A lysine stands out from the greasy face of a helix on this target, a positive charge among leucines and valines. The protein is an adenylyltransferase from an unclassified Micrarchaeota archaeon, possibly just one domain of it, and the binder is a nanobody. Nothing here has been tested at the bench: structures and effects on binding are all model predictions.

Target sequence: MKGRVGSLLKRIVSFLVANGACEVKLFGSYARGQQRKGSDVDLLVEFKGRKSLLEVVGLENRLAEKFGIKIELLSEEALSPYLRESVLKEAKVLL

Starting nanobody, numbered sequentially along the chain: QVQLAESGGGLVQPGGSLRLSCSASGGTVEILDMGWYRQAPGKQRELVASIDSIFGRGTNYADSVKGRFTISRDNVEKRVYLEMNNLKPEDTAVYYCNASVVFGDYWGQGTQVTVSS

This is the structural model for those sequences.
Amino acid sequence: MKGRVGSLLKRIVSFLVANGACEVKLFGSYARGQQRKGSDVDLLVEFKGRKSLLEVVGLENRLAEKFGIKIELLSEEALSPYLRESVLKEAKVLL
Amino acid sequence: QVQLAESGGGLVQPGGSLRLSCSASGGTVEILDMGWYRQAPGKQRELVASIDSIFGRGTNYADSVKGRFTISRDNVEKRVYLEMNNLKPEDTAVYYCNASVVFGDYWGQGTQVTVSS
């Protein structure tokens, strides 16, 4: 029913929603279809409530353990102003 | 919301061919997979073929259509095709386009395929 990347993204987003995510967008090499062995999955995430940096790093660690790949979680506000426009242009809305 | 439009159904003789097309439009959430399901009278809707739409690499086919049907996508647009060859009377059904997002599915209205001599 689903492709391997599509199934992976559904599982990742489901995990994030269970932990309070309300928006998730894919960017980076996966959004461009240019991922290679070892590529990170790069996500822009907004949470319903406030999360500390330590909590976000904890989620990244849990994601890496569960899925066996590095998943980077960023907020839009954490993007460099010089990169923000290009990242948002390529971003694919998942949630 | 995503809107799906199917075309390409019709009446053919056994052994004939048809090509179904489906286009997706609207919506802001990325489509992860697209595919075709079919439903014959008195039967449940079943998967015929699917393709990973976000990156276009994976395909999946029902055993009953392997080697006869081919799903493909247009790299430029949100459009998928189902090439149906060597059609048999048991392929007679309404064929539905499907698009899957993270938390749900969208369906077309269906196109009739009838294989009869």

That lysine is the target's K10. The nanobody's CDR1 lies along the target strand around K92, CDR2 reaches toward the target's Y30, and CDR3 covers the helix bearing K10 and V13. Each variant is compared with the reference, the best design so far.

What comes of E to D at position 30, L to K at 32 and V to D at 101? The binder's E30 forms a salt bridge with the target's K92 and pairs backbones with V93, while L32 rests on the target's K10 and V101 grazes it. The calculation strongly disfavors the variant and finds no reliable binding mode. Placing a lysine beside K10 may cause repulsion.

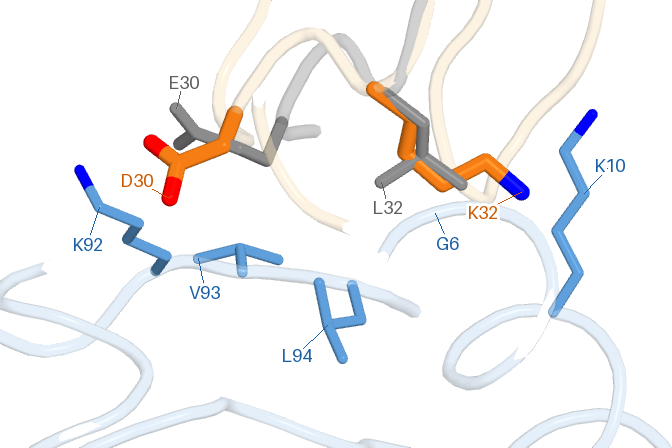
E to D at 30 and L to K at 32, overlaid on the reference pose near target K10 and K92, with old side chains gray, new ones orange and target residues blue. In every panel, a dashed line is a polar contact in that particular model; the text follows the consensus of the predictions, so the two can differ.

How about the conservative trio of V to L at position 29, E to D at 30 and D to E at 105? The binder's V29 leans on the target's L94, E30 holds K92, and D105 has no lasting partner. This is disfavored, with no dependable pose to show why.

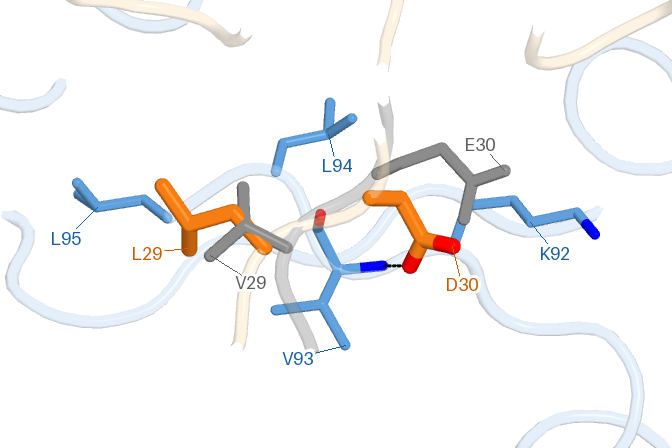
E to D at 30 and V to L at 29, beside target K92 through L95.

And V to Y at position 29, F to L at 55 and V to D at 102? V29 meets the target's L94, F55 its V5, Y30 and G33, and V102 its V13 and L94. The calculation strongly disfavors the set and cannot place it with confidence. Burying a charge at 102 is one plausible cost.

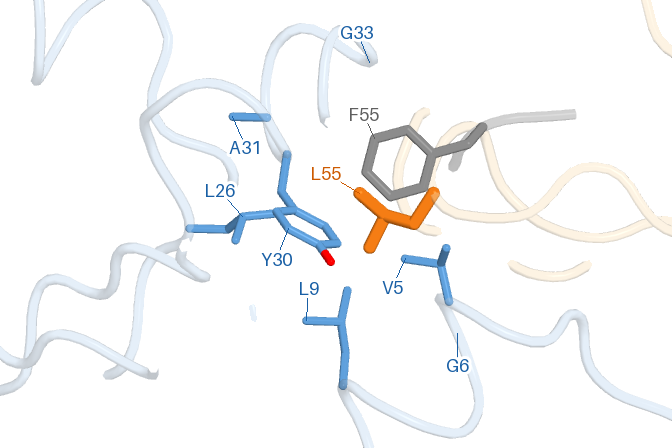
F to L at 55, overlaid on the reference pose near target V5, Y30 and G33.

What about T to S at position 28, L to A at 32 and I to M at 54? These binder residues brush the target's V93, lie on K10 and lie on K92, respectively. The variant is heavily disfavored and its placement uncertain. Alanine may leave too little surface to pack.

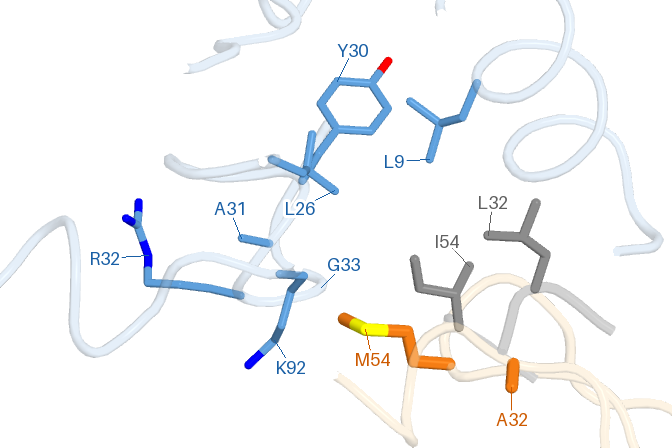
I to M at 54 and L to A at 32, with target L9, L26 and K92.

How do D to W at position 33, I to F at 54 and V to R at 102 fare? The binder's D33 touches the target's K2 and hydrogen-bonds to the G3 backbone, I54 contacts K92, and V102 covers V13 and L94. They are strongly disfavored, with no convincing pose. Arginine seems ill suited to a nonpolar patch beside K10.

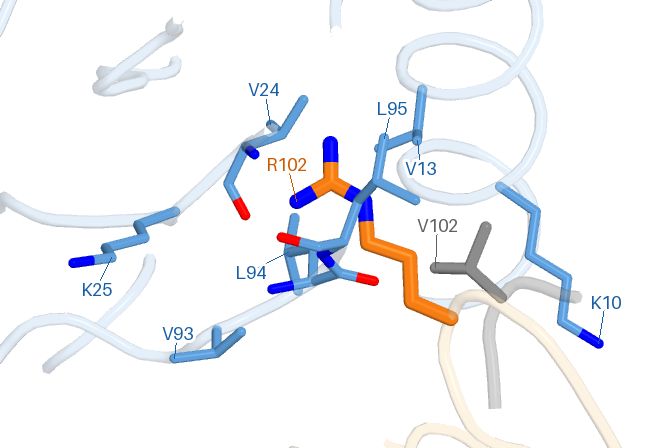
V to R at 102, overlaid on the reference pose near target K10, V13 and L94.

What happens with E to Q at position 30, S to D at 100 and V to Q at 102? E30 pairs with the target's K92, S100 hydrogen-bonds to K10, and V102 sits on V13 and L94. The calculation sharply disfavors this, and the complex stays unresolved. Every variant so far that makes 102 polar has fared badly, though always alongside other mutations.

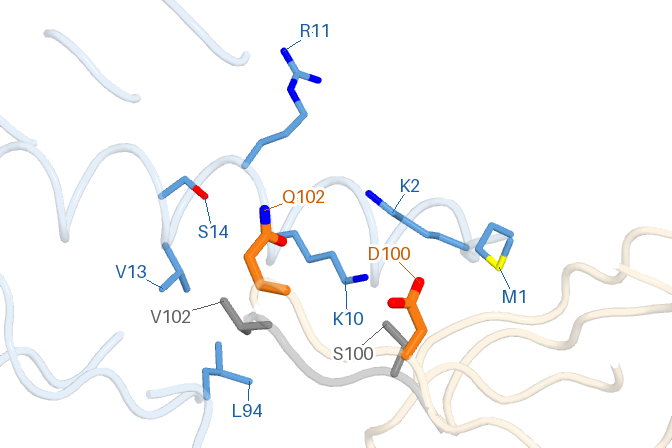
V to Q at 102 and S to D at 100, overlaid on the reference pose near target K10 and V13.

What do I to F at position 54, F to Y at 55 and G to D at 58 bring? I54 touches the target's K92, F55 its V5, Y30 and G33, and G58 nothing consistently. The variant is favored by the calculation, and all three mutations enter the reference. F54 spreads across the target's M1, L9, L26, K92 and L94, while Y55 adds a hydrogen bond to the target's Y30 backbone. D58 finds no partner. The binder's L32 and D33 also engage M1, though S100 loses its bond to K10. The aromatics probably drive the gain, but their shares cannot be separated here.

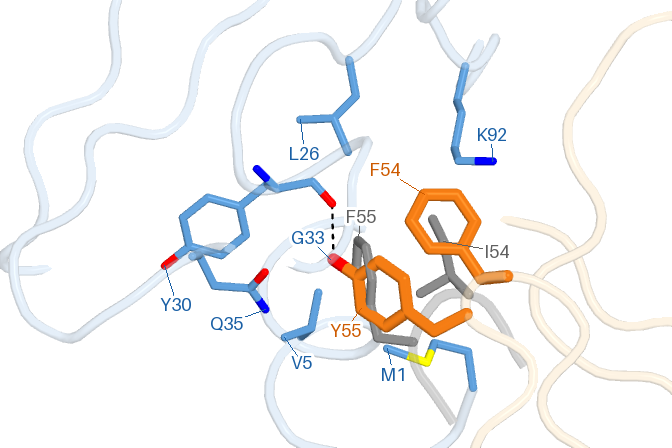
F to Y at 55 and I to F at 54, among target M1, L26, Y30 and K92.

What does Y to E at position 55 do alone? The tyrosine lies against the target's M1, V5, Y30 and G33 and bonds to the Y30 backbone. The calculation disfavors the swap. Glutamate keeps V5 and hydrogen-bonds to the target's Q35, which apparently cannot repay the lost ring packing and backbone bond.

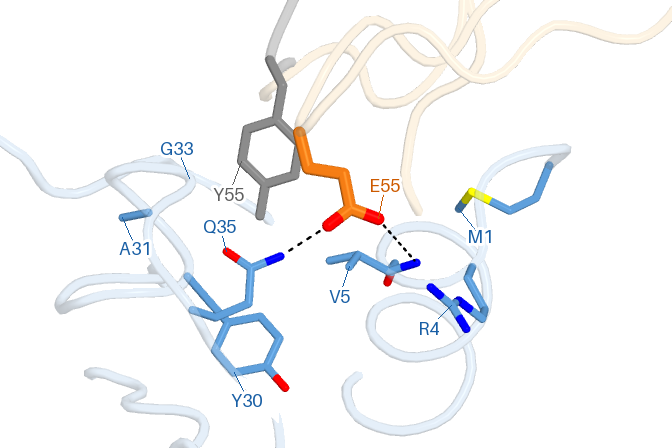
Y to E at 55, near target V5, Y30 and Q35.

And S to D at position 100 by itself? The serine now only skims the target's K10. This mutation is strongly favored and joins the reference. D100 forms a salt bridge with K10, and V102 gains the target's L9, although CDR1 loses some contacts with M1 and K10. Charge pairing is the likely benefit. The same mutation appeared in a disfavored set earlier, where its companions or the older CDR2 may have masked it.

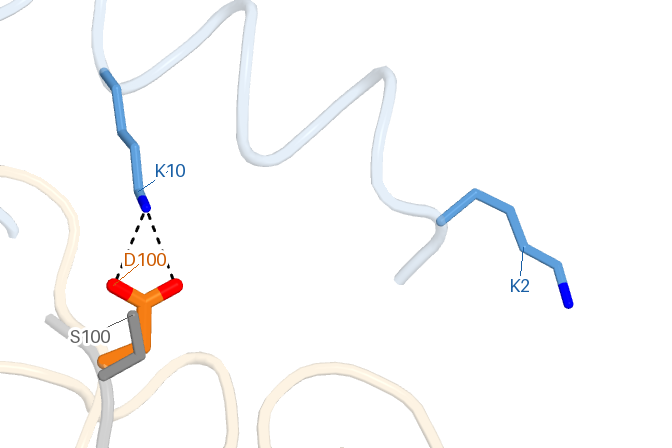
S to D at 100, with target K2 and K10.

What follows from D to G at position 58, V to F at 101 and V to A at 102? D58 has no regular contact, V101 grazes the target's K10, and V102 nestles among L9, K10, V13 and L94. The calculation strongly disfavors the variant and settles on no trustworthy pose. Alanine may underfill the patch, or phenylalanine may crowd the loop.

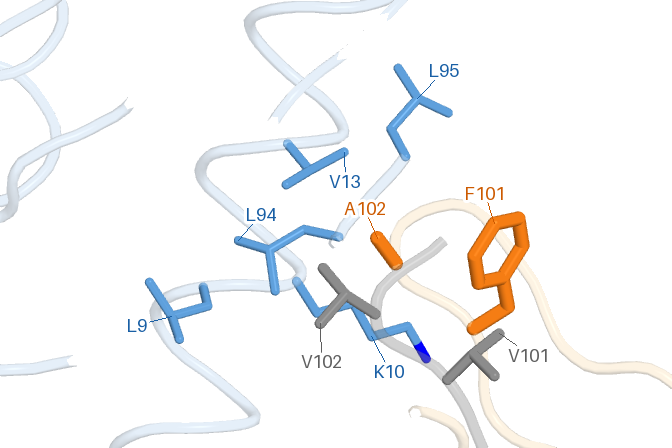
V to A at 102 and V to F at 101, near target L9, K10, V13 and L94.

How about V to I at position 29, F to M at 54 and D to P at 100? V29 brushes the target's V93 and L94, F54 contacts L9, L26 and K92, and D100 pairs with K10. The combination is disfavored. The nanobody docks differently, and none of the new residues keeps hold of the target, perhaps because the ring and the salt bridge vanish together.

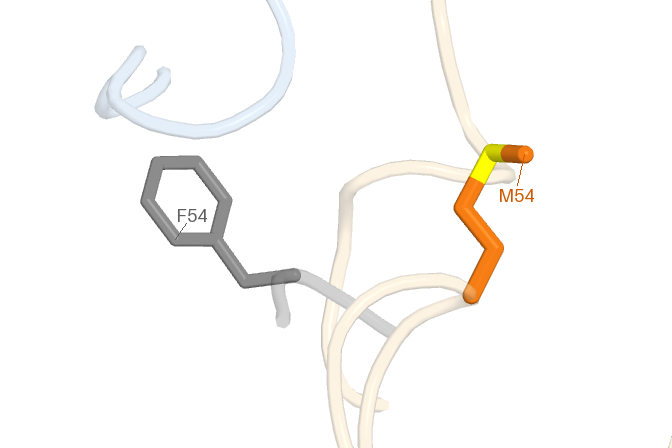
F to M at 54, with the reference overlaid on the variant's pose and no target residue close enough to draw.

What of D to E at position 100, V to A at 101 and F to K at 103? D100 and V101 face the target's K10, while F103 covers V13, V17 and L95. The calculation strongly disfavors them. E100 keeps the salt bridge and A101 still grazes K10, but K103 hardly reaches V17 and L95. Lost hydrophobic cover at 103 is the likeliest cause.

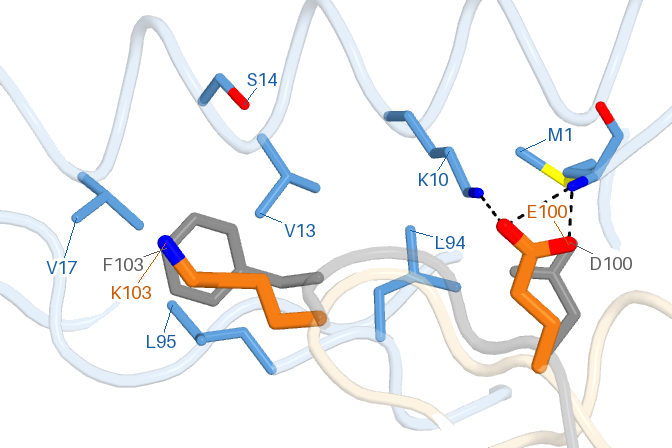
F to K at 103 and D to E at 100, with target K10, V13, V17 and L95.

Where do E to D at position 30, S to M at 53 and F to M at 103 lead? E30 holds the target's K92 and V93, S53 has no stable contact, and F103 lies on V13, V17 and L95. The calculation favors this variant, and all three mutations carry forward. D30 gives up the salt bridge but keeps the backbone pairing and adds a side-chain hydrogen bond to the V93 backbone. M103 retains V13 and V17, the binder's V29 picks up L95, and M53 stays clear of the target. The extra bond may help, though D30 also appeared in disfavored sets and no mutation is isolated here.

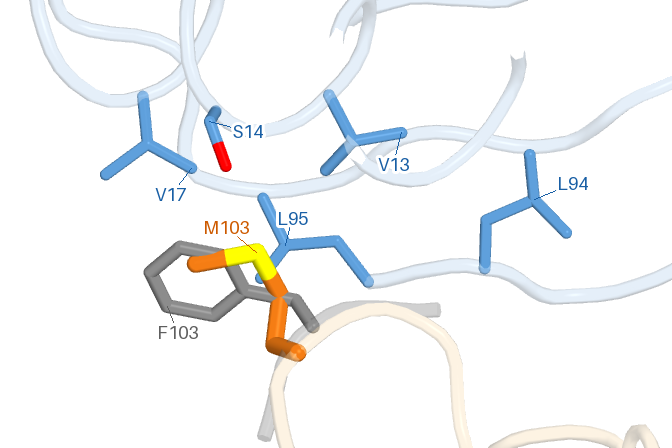
F to M at 103, near target V13, V17 and L95.

What is the effect of Y to F at position 55? The tyrosine contacts the target's M1, Y30, R32 and G33 and bonds to the Y30 backbone. Removing its hydroxyl is strongly disfavored. The ring shifts toward the target's V5, L9 and L26, and the binder's R57 lets go of the target's G33. The hydroxyl seems to fix the loop's position.

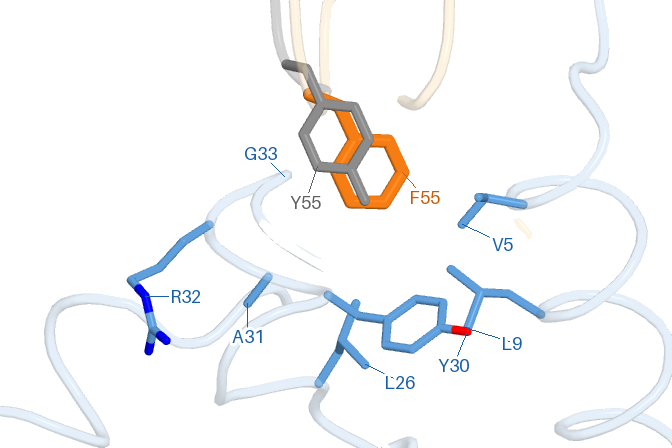
Y to F at 55, among target V5, L9, L26, Y30 and G33.

And D to Y at position 30? The aspartate rests on the target's K92 and bonds to V93 through both backbone and side chain. The calculation strongly disfavors the mutation. Tyrosine keeps the backbone pairing and hydrogen-bonds to K92, but the side-chain bond to V93 goes, as do F54's contact with L94 and its backbone bond to K92. The bulky ring may unsettle neighboring packing.

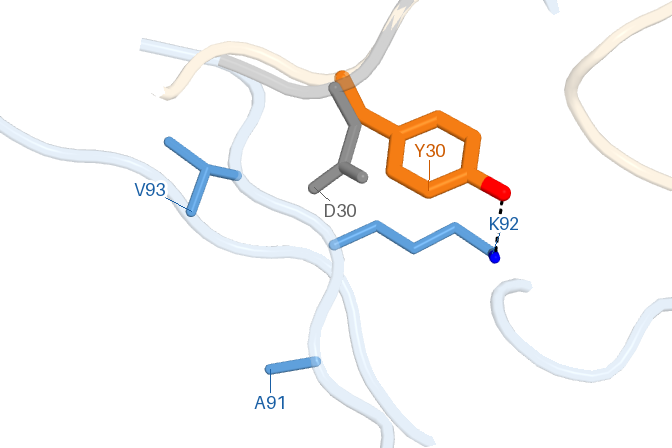
D to Y at 30, beside target A91, K92 and V93.

What results from V to L at position 29, D to E at 30 and Y to F at 55? V29 touches the target's L95, D30 its K92 and V93, and Y55 the region around its Y30. This is strongly disfavored by the calculation. L29 keeps L95, but E30 lacks the side-chain bond to V93, and F55 again slides toward L9 and L26. The missing hydroxyl could suffice, given its effect alone.

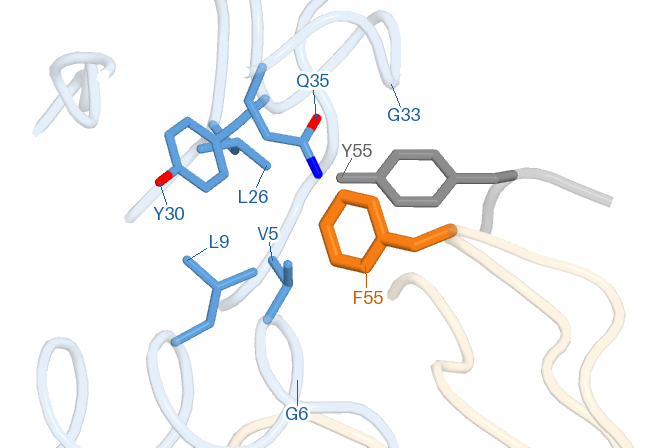
Y to F at 55, near target V5, L9, L26 and Y30.

The best design overall carries D30, M53, F54, Y55, D58, D100 and M103. The calculation strongly favors it over the start and models its interface with confidence.

Final sequence: QVQLAESGGGLVQPGGSLRLSCSASGGTVDILDMGWYRQAPGKQRELVASIDMFYGRDTNYADSVKGRFTISRDNVEKRVYLEMNNLKPEDTAVYYCNADVVMGDYWGQGTQVTVSS

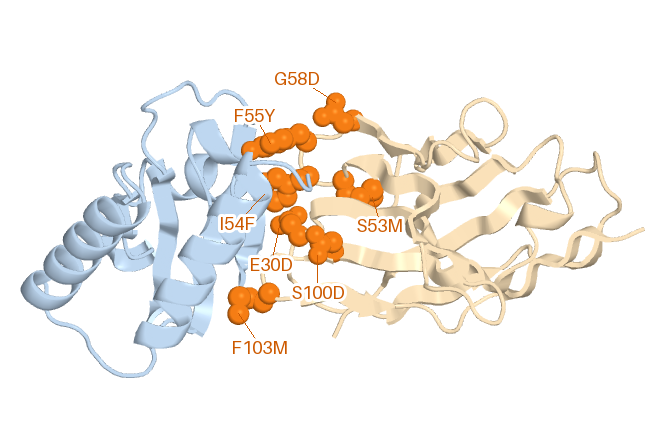
The final complex, with the target pale blue, the binder pale orange and side chains that differ from the start as orange spheres.

The predictions favor a binder with hydrophobic packing held in place by well-aimed polar groups. The firmest evidence, from single mutations, supports aspartate at 100 to pair with the target's K10, tyrosine at 55 to bond to the target's Y30 backbone, and aspartate over tyrosine at 30, against the K92 and V93 strand. Grouped mutations suggest phenylalanine at 54 to span the target's L9, L26 and L94, valine at 102 among L9, V13 and L94, and a nonpolar residue such as methionine at 103 over V13 and V17. The calculation argues against losing the hydroxyl at 55 or putting a bulky ring at 30 and, less directly, against polar or smaller residues at 102 and a lysine at 103.